A lone tryptophan sits in the binding site of this target, a DUF6457 domain-containing protein from Actinomycetes. The binder is a 71-residue helical minibinder. All structures and binding changes here are computed, not measured in the lab.

Target: MSTYPPGLDRWAAEVAPALGLGDAQVPTGLLLDVTRDVAHSVLRPAGPITTYLIGLAVANGMSADDAAAKIRELVEAKELAREETPE

Starting binder: SNDKVDKVIKATTTAAIKALNSGEDKKVATEKVINATVNAVEKVEEEGDKGDEPLPAASLTLYLYAKLLSK

Here is the predicted structure of the unmutated complex.
């Protein structure tokens, strides 16, 4: 069950035509998940910057699922490299 | 609740449309859109509410902007 605001899907449907993208498909849930993971594990503003990079990758032929999976791998690698004692 | 999200969306969308119409180099225009987005999120967060709704809105807008630049 999606837990993000339902207005995000409606807003994406308004923005895509306004930017000349027509009926672009927007993977809203996937973008929200990436945004949350990156904002939590890296920096809050890094979330939107990362989805920008995903948009570039998708426009160049990568699937959104593949792009998000690569981002998740990078986040996991950073968490492992940042291993620290909670004390 | 919706007015914080509206502020981020408005700032980000306005910057993206202006960048498209500017005739500026794509790299310069993109930096302006990203900066406007980050600044809008920071400004909303400084207004003291918790809630991560501004981040998803910025994310959707930047995703769409990137696809537009690449068309």
């Amino acid at each position: 069950m999606s837990t993000y605001p339902p207005g995000l899907d409606r807003w994406a449907a308004e923005v895509a035509p306004a930017l000349g993208l027509g009926d672009a498909q927007v993977p809203t849930g996937l973008l929200l998940d990436v945004t949350r993971d990156v904002a939590h594990s890296v920096l809050r503003p890094a979330g939107p910057i990362t989805t920008y990079l995903i948009g570039l990758a998708v426009a160049n032929g990568m699937s959104a699922d593949d792009a998000a999976a690569k981002i998740r791998e990078l986040v996991e690698a950073k968490e492992l490299a940042r291993e620290e004692t909670p004390e | 609740s919706n007015d914080k999200v509206d502020k981020v969306i408005k700032a980000t969308t306005t910057a993206a449309i202006k960048a498209l119409n500017s005739g500026e180099d794509k790299k310069v225009a993109t930096e302006k859109v990203i900066n406007a987005t980050v600044n809008a999120v920071e400004k909303v967060e400084e207004e003291g509410d918790k809630g991560d709704e501004p981040l998803p809105a910025a994310s959707l807008t930047l995703y769409l902007y990137a696809k537009l630049l690449s068309k």

Each variant makes substitutions in the running best, initially the starting binder, and is compared with it.

## Variant 1

How does predicted affinity change with S59Q/T61I?

Prediction: It falls. In the starting binder's third helix, Ser59 hydrogen-bonds to target Thr35 and Thr51, while Thr61 touches target Trp11. The variant cannot be placed reliably. Glutamine may crowd the serine's niche, but the two effects are not separated.

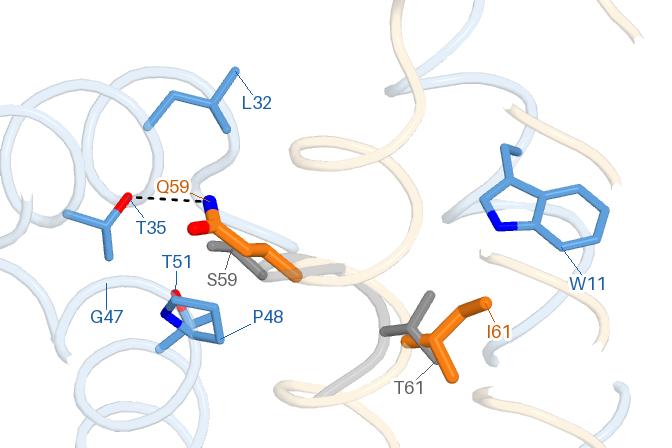
S59Q/T61I near target Trp11, Thr35 and Thr51, with old side chains gray, new ones orange and target residues blue. Throughout, dashed lines are the polar contacts of just the one model drawn; the description keeps to bonds found in a majority of the models.

## Variant 2

Should I expect E53R to boost binding?

Prediction: No, expect little change. Binder Glu53, early in the third helix, rests against target Pro5. Arginine finds no lasting partner, suggesting that this contact matters little.

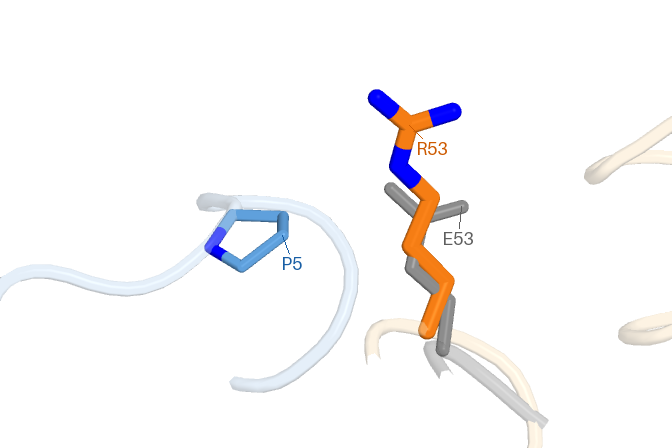
E53R beside target Pro5.

## Variant 3

True or false: the L60A/Y63M variant binds less tightly than the running best?

Prediction: True, modelled binding weakens. On the third helix, binder Leu60 meets target Leu8, Thr28 and Leu31, and binder Tyr63 covers target Pro27, Leu31, Ile54 and Gly55. Smaller side chains probably underfill this largely nonpolar surface, although the variant's placement is uncertain.

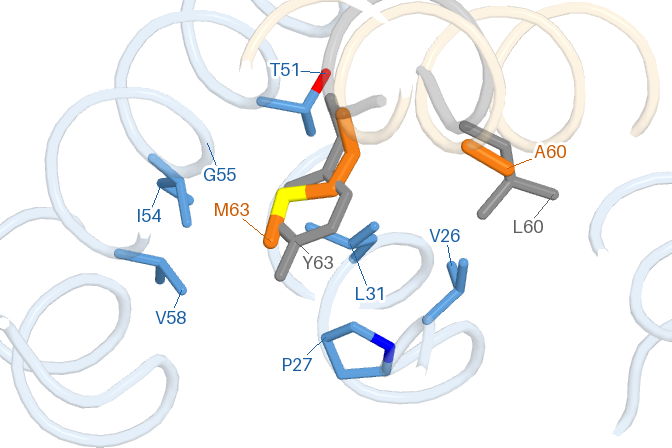
L60A/Y63M near target Pro27, Leu31 and Ile54.

## Variant 4

Does the L55Q/S59Q variant gain or lose affinity?

Prediction: It loses predicted affinity. Binder Leu55 lies against target Arg44 and Pro48, a turn from binder Ser59. No dependable arrangement emerges for the glutamines. Both variants containing S59Q decline, which casts suspicion on it without isolating it.

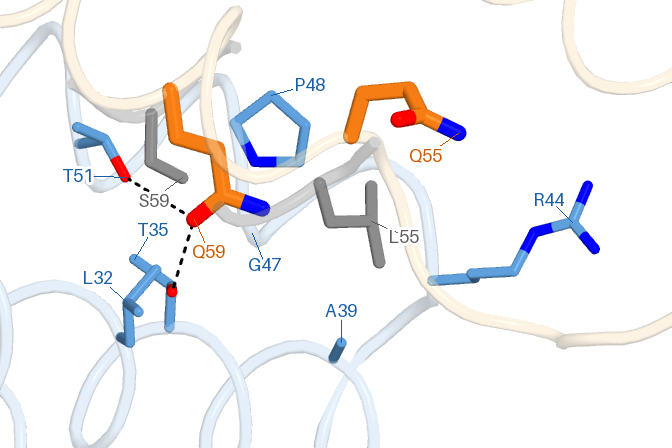
L55Q/S59Q near target Thr35, Arg44 and Pro48.

## Variant 5

Does L62R represent an improvement in binding?

Prediction: No, a large regression is expected. Binder Leu62, midway along the third helix, nestles against target Pro48 and Tyr52. Burying a charge there is plausibly costly, though the variant has no trustworthy bound structure.

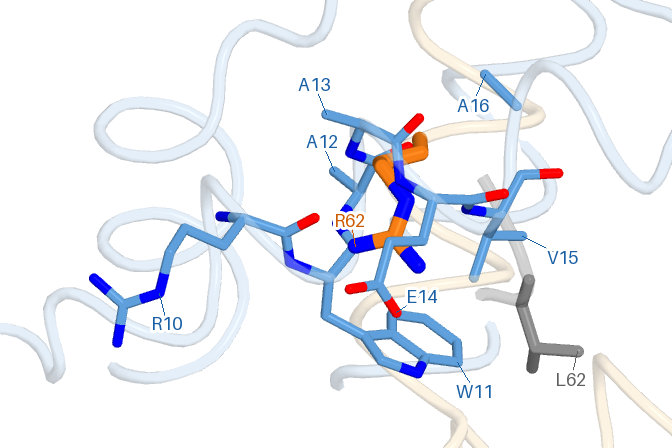
L62R laid onto the earlier design's pose, with target Arg10 through Ala16 drawn.

## Variant 6

Is I17W favourable or unfavourable for binding?

Prediction: Neither; it looks neutral in the model. Binder Ile17, in the first helix, only grazes target Leu19. Tryptophan reaches target Ala18, but binder Leu60 trades target Thr28 and Leu31 for Ala12, perhaps offsetting any benefit.

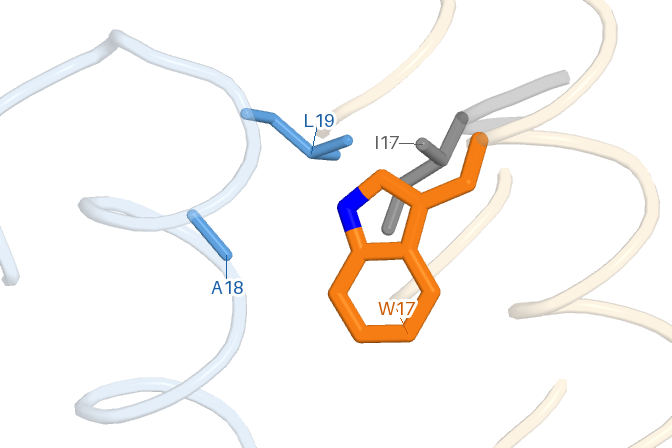
I17W beside target Ala18 and Leu19.

## Variant 7

What happens to predicted affinity with P56Y?

Prediction: It rises sharply. Binder Pro56 touches target Leu8 and Leu32. Tyrosine keeps both and extends to target Pro5 and Thr35, while binder Lys50 gains a backbone hydrogen bond with target Arg44. The ring probably fills spare room, and removing proline may also steady the third helix. This variant becomes the running best.

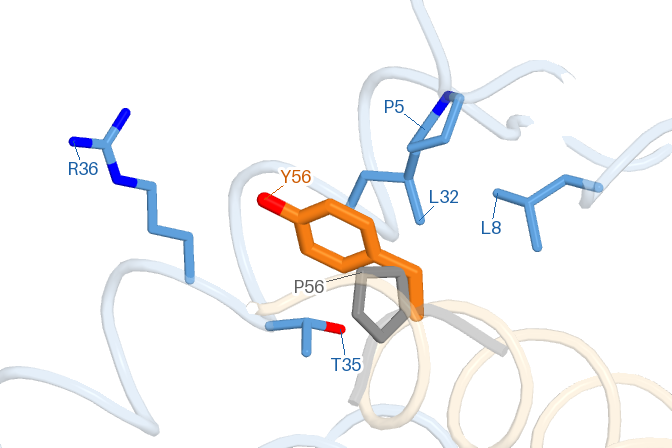
P56Y among target Pro5, Leu8, Leu32 and Thr35.

## Variant 8

Should I expect A58S/K67H to strengthen binding?

Prediction: No, expect a decline. In the binder's third helix, Ser58 keeps alanine's contact with target Pro48. Binder residue 67 exchanges target Gly55 for Leu21 and Ala59, retaining Val58. A hydroxyl may suit the nonpolar proline poorly, but either substitution could be responsible.

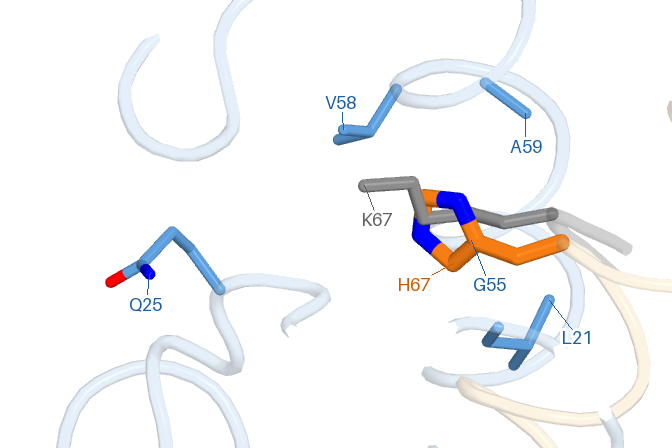
K67H near target Leu21, Val58 and Ala59.

## Variant 9

True or false: L68A/K71Q loosens binding?

Prediction: False; modelled binding tightens. Near the binder's C-terminus, Ala68 touches target Leu19 and Leu21 as leucine does. Binder Lys71 has no steady partner, whereas glutamine hydrogen-bonds to the backbone of target Gly20. Binder Leu20 also reaches target Leu19. The pair may let this end settle closer, and both substitutions are carried forward.

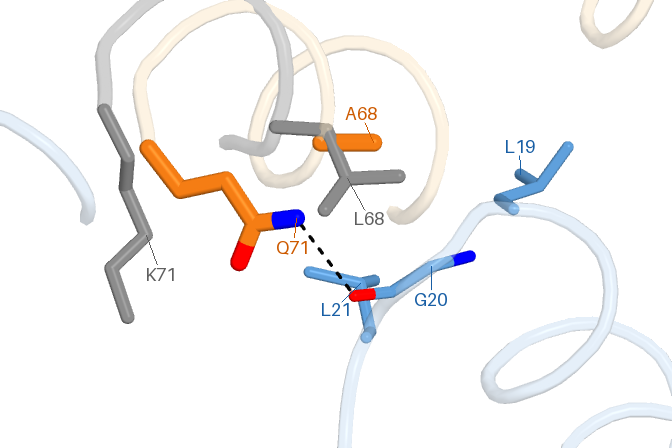
L68A/K71Q beside target Leu19, Gly20 and Leu21.

## Variant 10

Does K50Y/A68K gain or lose affinity against the running best?

Prediction: Neither; computed affinity is conserved. Binder loop residue 50 loses its backbone hydrogen bond with target Arg44. Binder Lys68 keeps alanine's contacts and takes over from Gln71 in bonding to target Gly20, possibly an even trade.

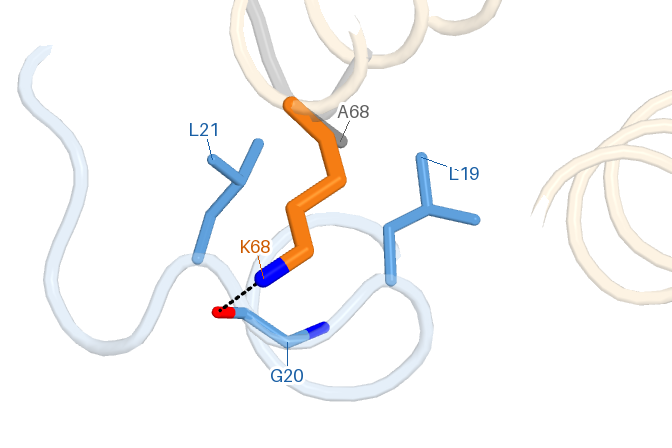
A68K beside target Leu19, Gly20 and Leu21.

## Variant 11

Is S59I/Q71H an improvement in binding?

Prediction: No, a large predicted regression. Binder Ile59 touches target Leu32, Thr35 and Thr51 but lacks serine's hydrogen bonds. Binder His71 meets target Leu21 instead of bonding to Gly20. Binder residues 50–52 also lose hydrogen bonds with target Arg44 and His40. A need for something small and polar at 59 would fit every variant there, though none changes it alone.

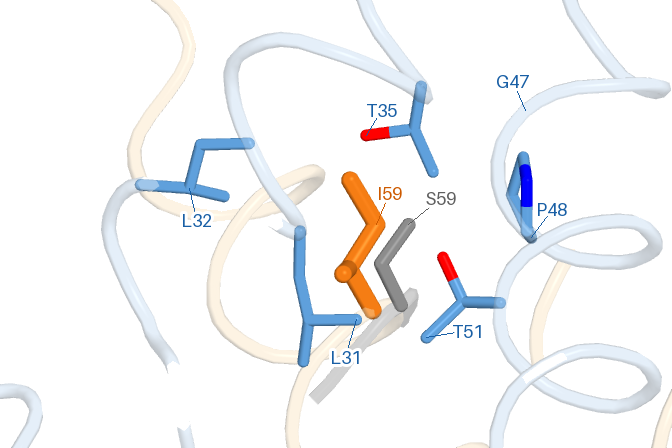
S59I among target Leu32, Thr35 and Thr51.

## Variant 12

Would S70A be favourable or unfavourable?

Prediction: Neither; it appears neutral. Binder Ser70, ending the third helix, skims target Leu56 and Ala59, and alanine skims only the latter. The hydroxyl seems dispensable.

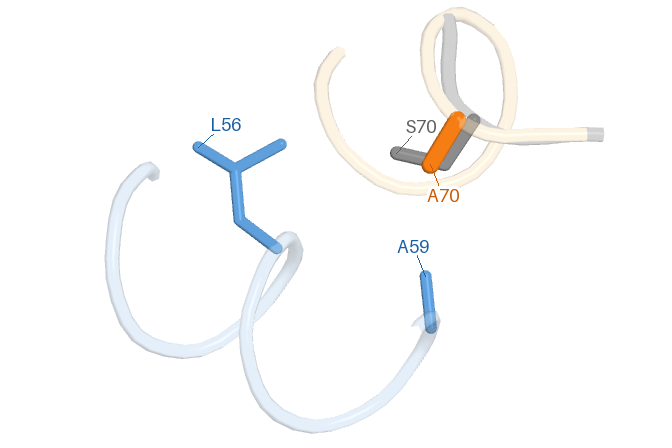
S70A near target Leu56 and Ala59.

## Variant 13

How does predicted affinity respond to E53D?

Prediction: It holds steady. The shorter side chain preserves both the negative charge and the contact with target Pro5, consistent with a tolerant position.

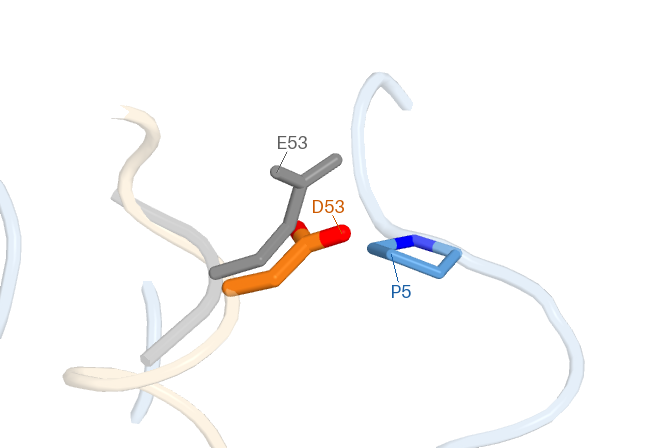
E53D beside target Pro5.

## Variant 14

Should I expect a boost from I9T/L60I?

Prediction: No, expect similar binding. In the binder's first helix, Thr9 keeps isoleucine's contact with target Trp11. Binder residue 60 swaps target Leu8 for Leu31 and Leu32, retaining Ala12 and Thr28. An equally large hydrophobic side chain apparently serves there.

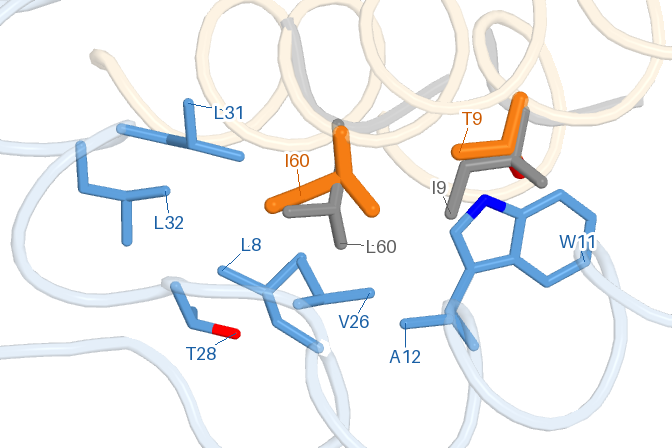
I9T/L60I near target Trp11, Thr28, Leu31 and Leu32.

## Variant 15

True or false: L20P/E45D binds less tightly than the running best?

Prediction: True, weaker binding is expected. Binder Leu20 touches target Leu19, a contact that proline loses. In the second helix, binder Asp45 preserves glutamate's salt bridge to target Arg44. Proline, which can distort the first helix, is the likelier cause.

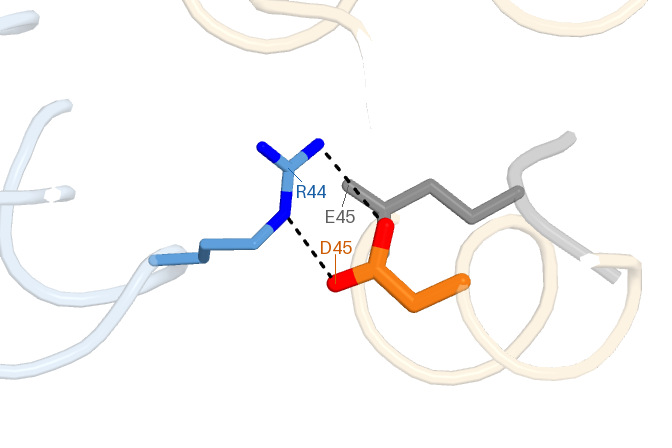
E45D beside target Arg44.

## Variant 16

Does A16M/T30I gain or lose affinity?

Prediction: Neither; modelled affinity is maintained. Binder residue 16, in the first helix, stays against target Leu19, and binder residue 30, in the second, stays against target Tyr52. The added bulk finds no new partners, which may explain the tie.

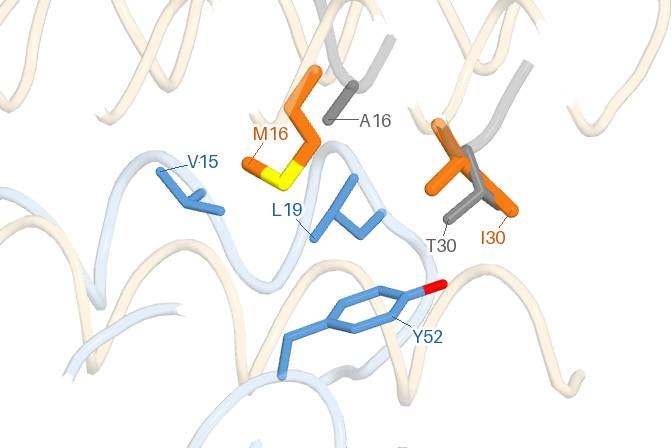
A16M/T30I near target Val15, Leu19 and Tyr52.

## Variant 17

Does I9A/T61I represent an improvement?

Prediction: Yes, computed binding improves. Binder Thr61 has no stable target contact in the running best, whereas isoleucine presses against target Trp11. Binder residue 9 still touches that ring as alanine. Shrinking one side chain may make room for the other, though neither earns credit alone. Both substitutions are kept.

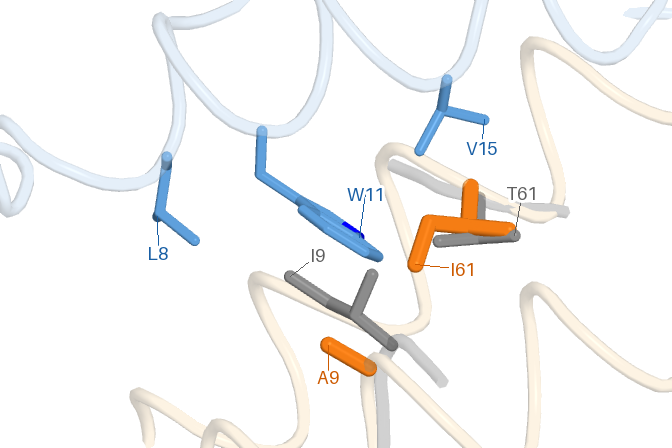
I9A/T61I around target Leu8, Trp11 and Val15.

## Variant 18

Is T30E/E45D favourable or unfavourable for binding?

Prediction: Neither; the expected effect is neutral. Binder Glu30 adds a hydrogen bond to target Tyr52, which threonine only touches, and binder Asp45 retains the salt bridge to target Arg44. The new bond may merely repay the cost of shedding water.

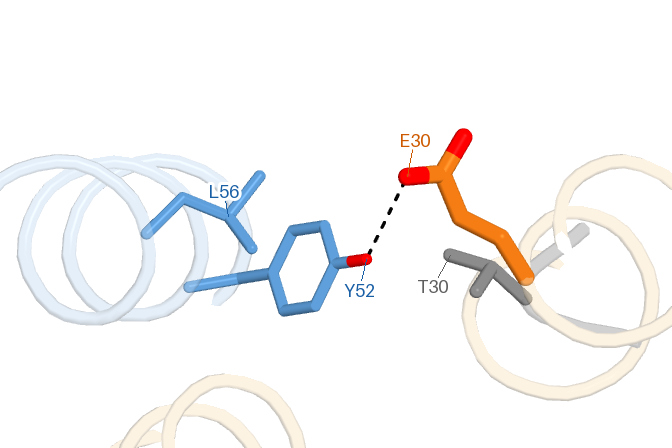
T30E near target Tyr52 and Leu56.

## The overall best

Variant 17 ranks highest, carrying I9A/P56Y/T61I/L68A/K71Q. Its predicted binding is far better than the starting binder's, and its interface is modelled with confidence.

Final binder: SNDKVDKVAKATTTAAIKALNSGEDKKVATEKVINATVNAVEKVEEEGDKGDEPLYAASLILYLYAKALSQ

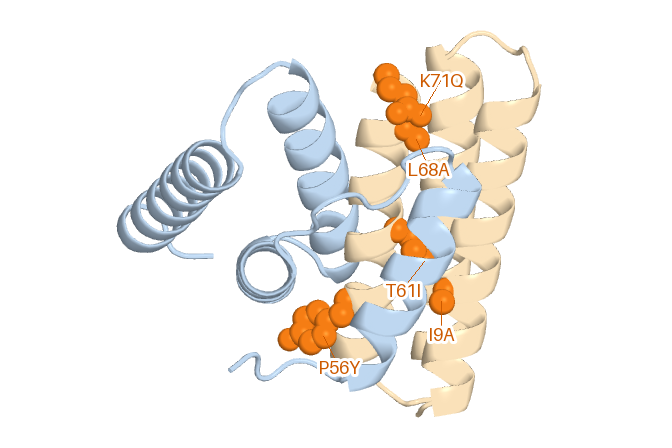
The final complex, with the target pale blue, the binder pale orange and side chains that differ from the start as orange spheres.

## What does this target want from a binder?

The predictions favour an interface carried by the binder's third helix. The clearest single-substitution evidence supports tyrosine at 56, against target Leu8, Leu32 and Thr35, and a hydrophobic residue at 62, against target Pro48 and Tyr52.

Paired substitutions suggest keeping a small hydrogen-bonding serine at binder position 59 and substantial hydrophobic or aromatic side chains at 60 and 63. They also favour binder Ala9 with Ile61 around target Trp11, and binder Ala68 with Gln71 beside target Gly20. Either acidic residue at binder position 45 can pair with target Arg44.

Binder positions 16, 17, 30, 53 and 70 tolerate the substitutions tried without benefit. The predictions argue against arginine at 62 and, less directly, against bulk at 59, proline at 20, trimming 60 and 63 together, and the A58S/K67H pair.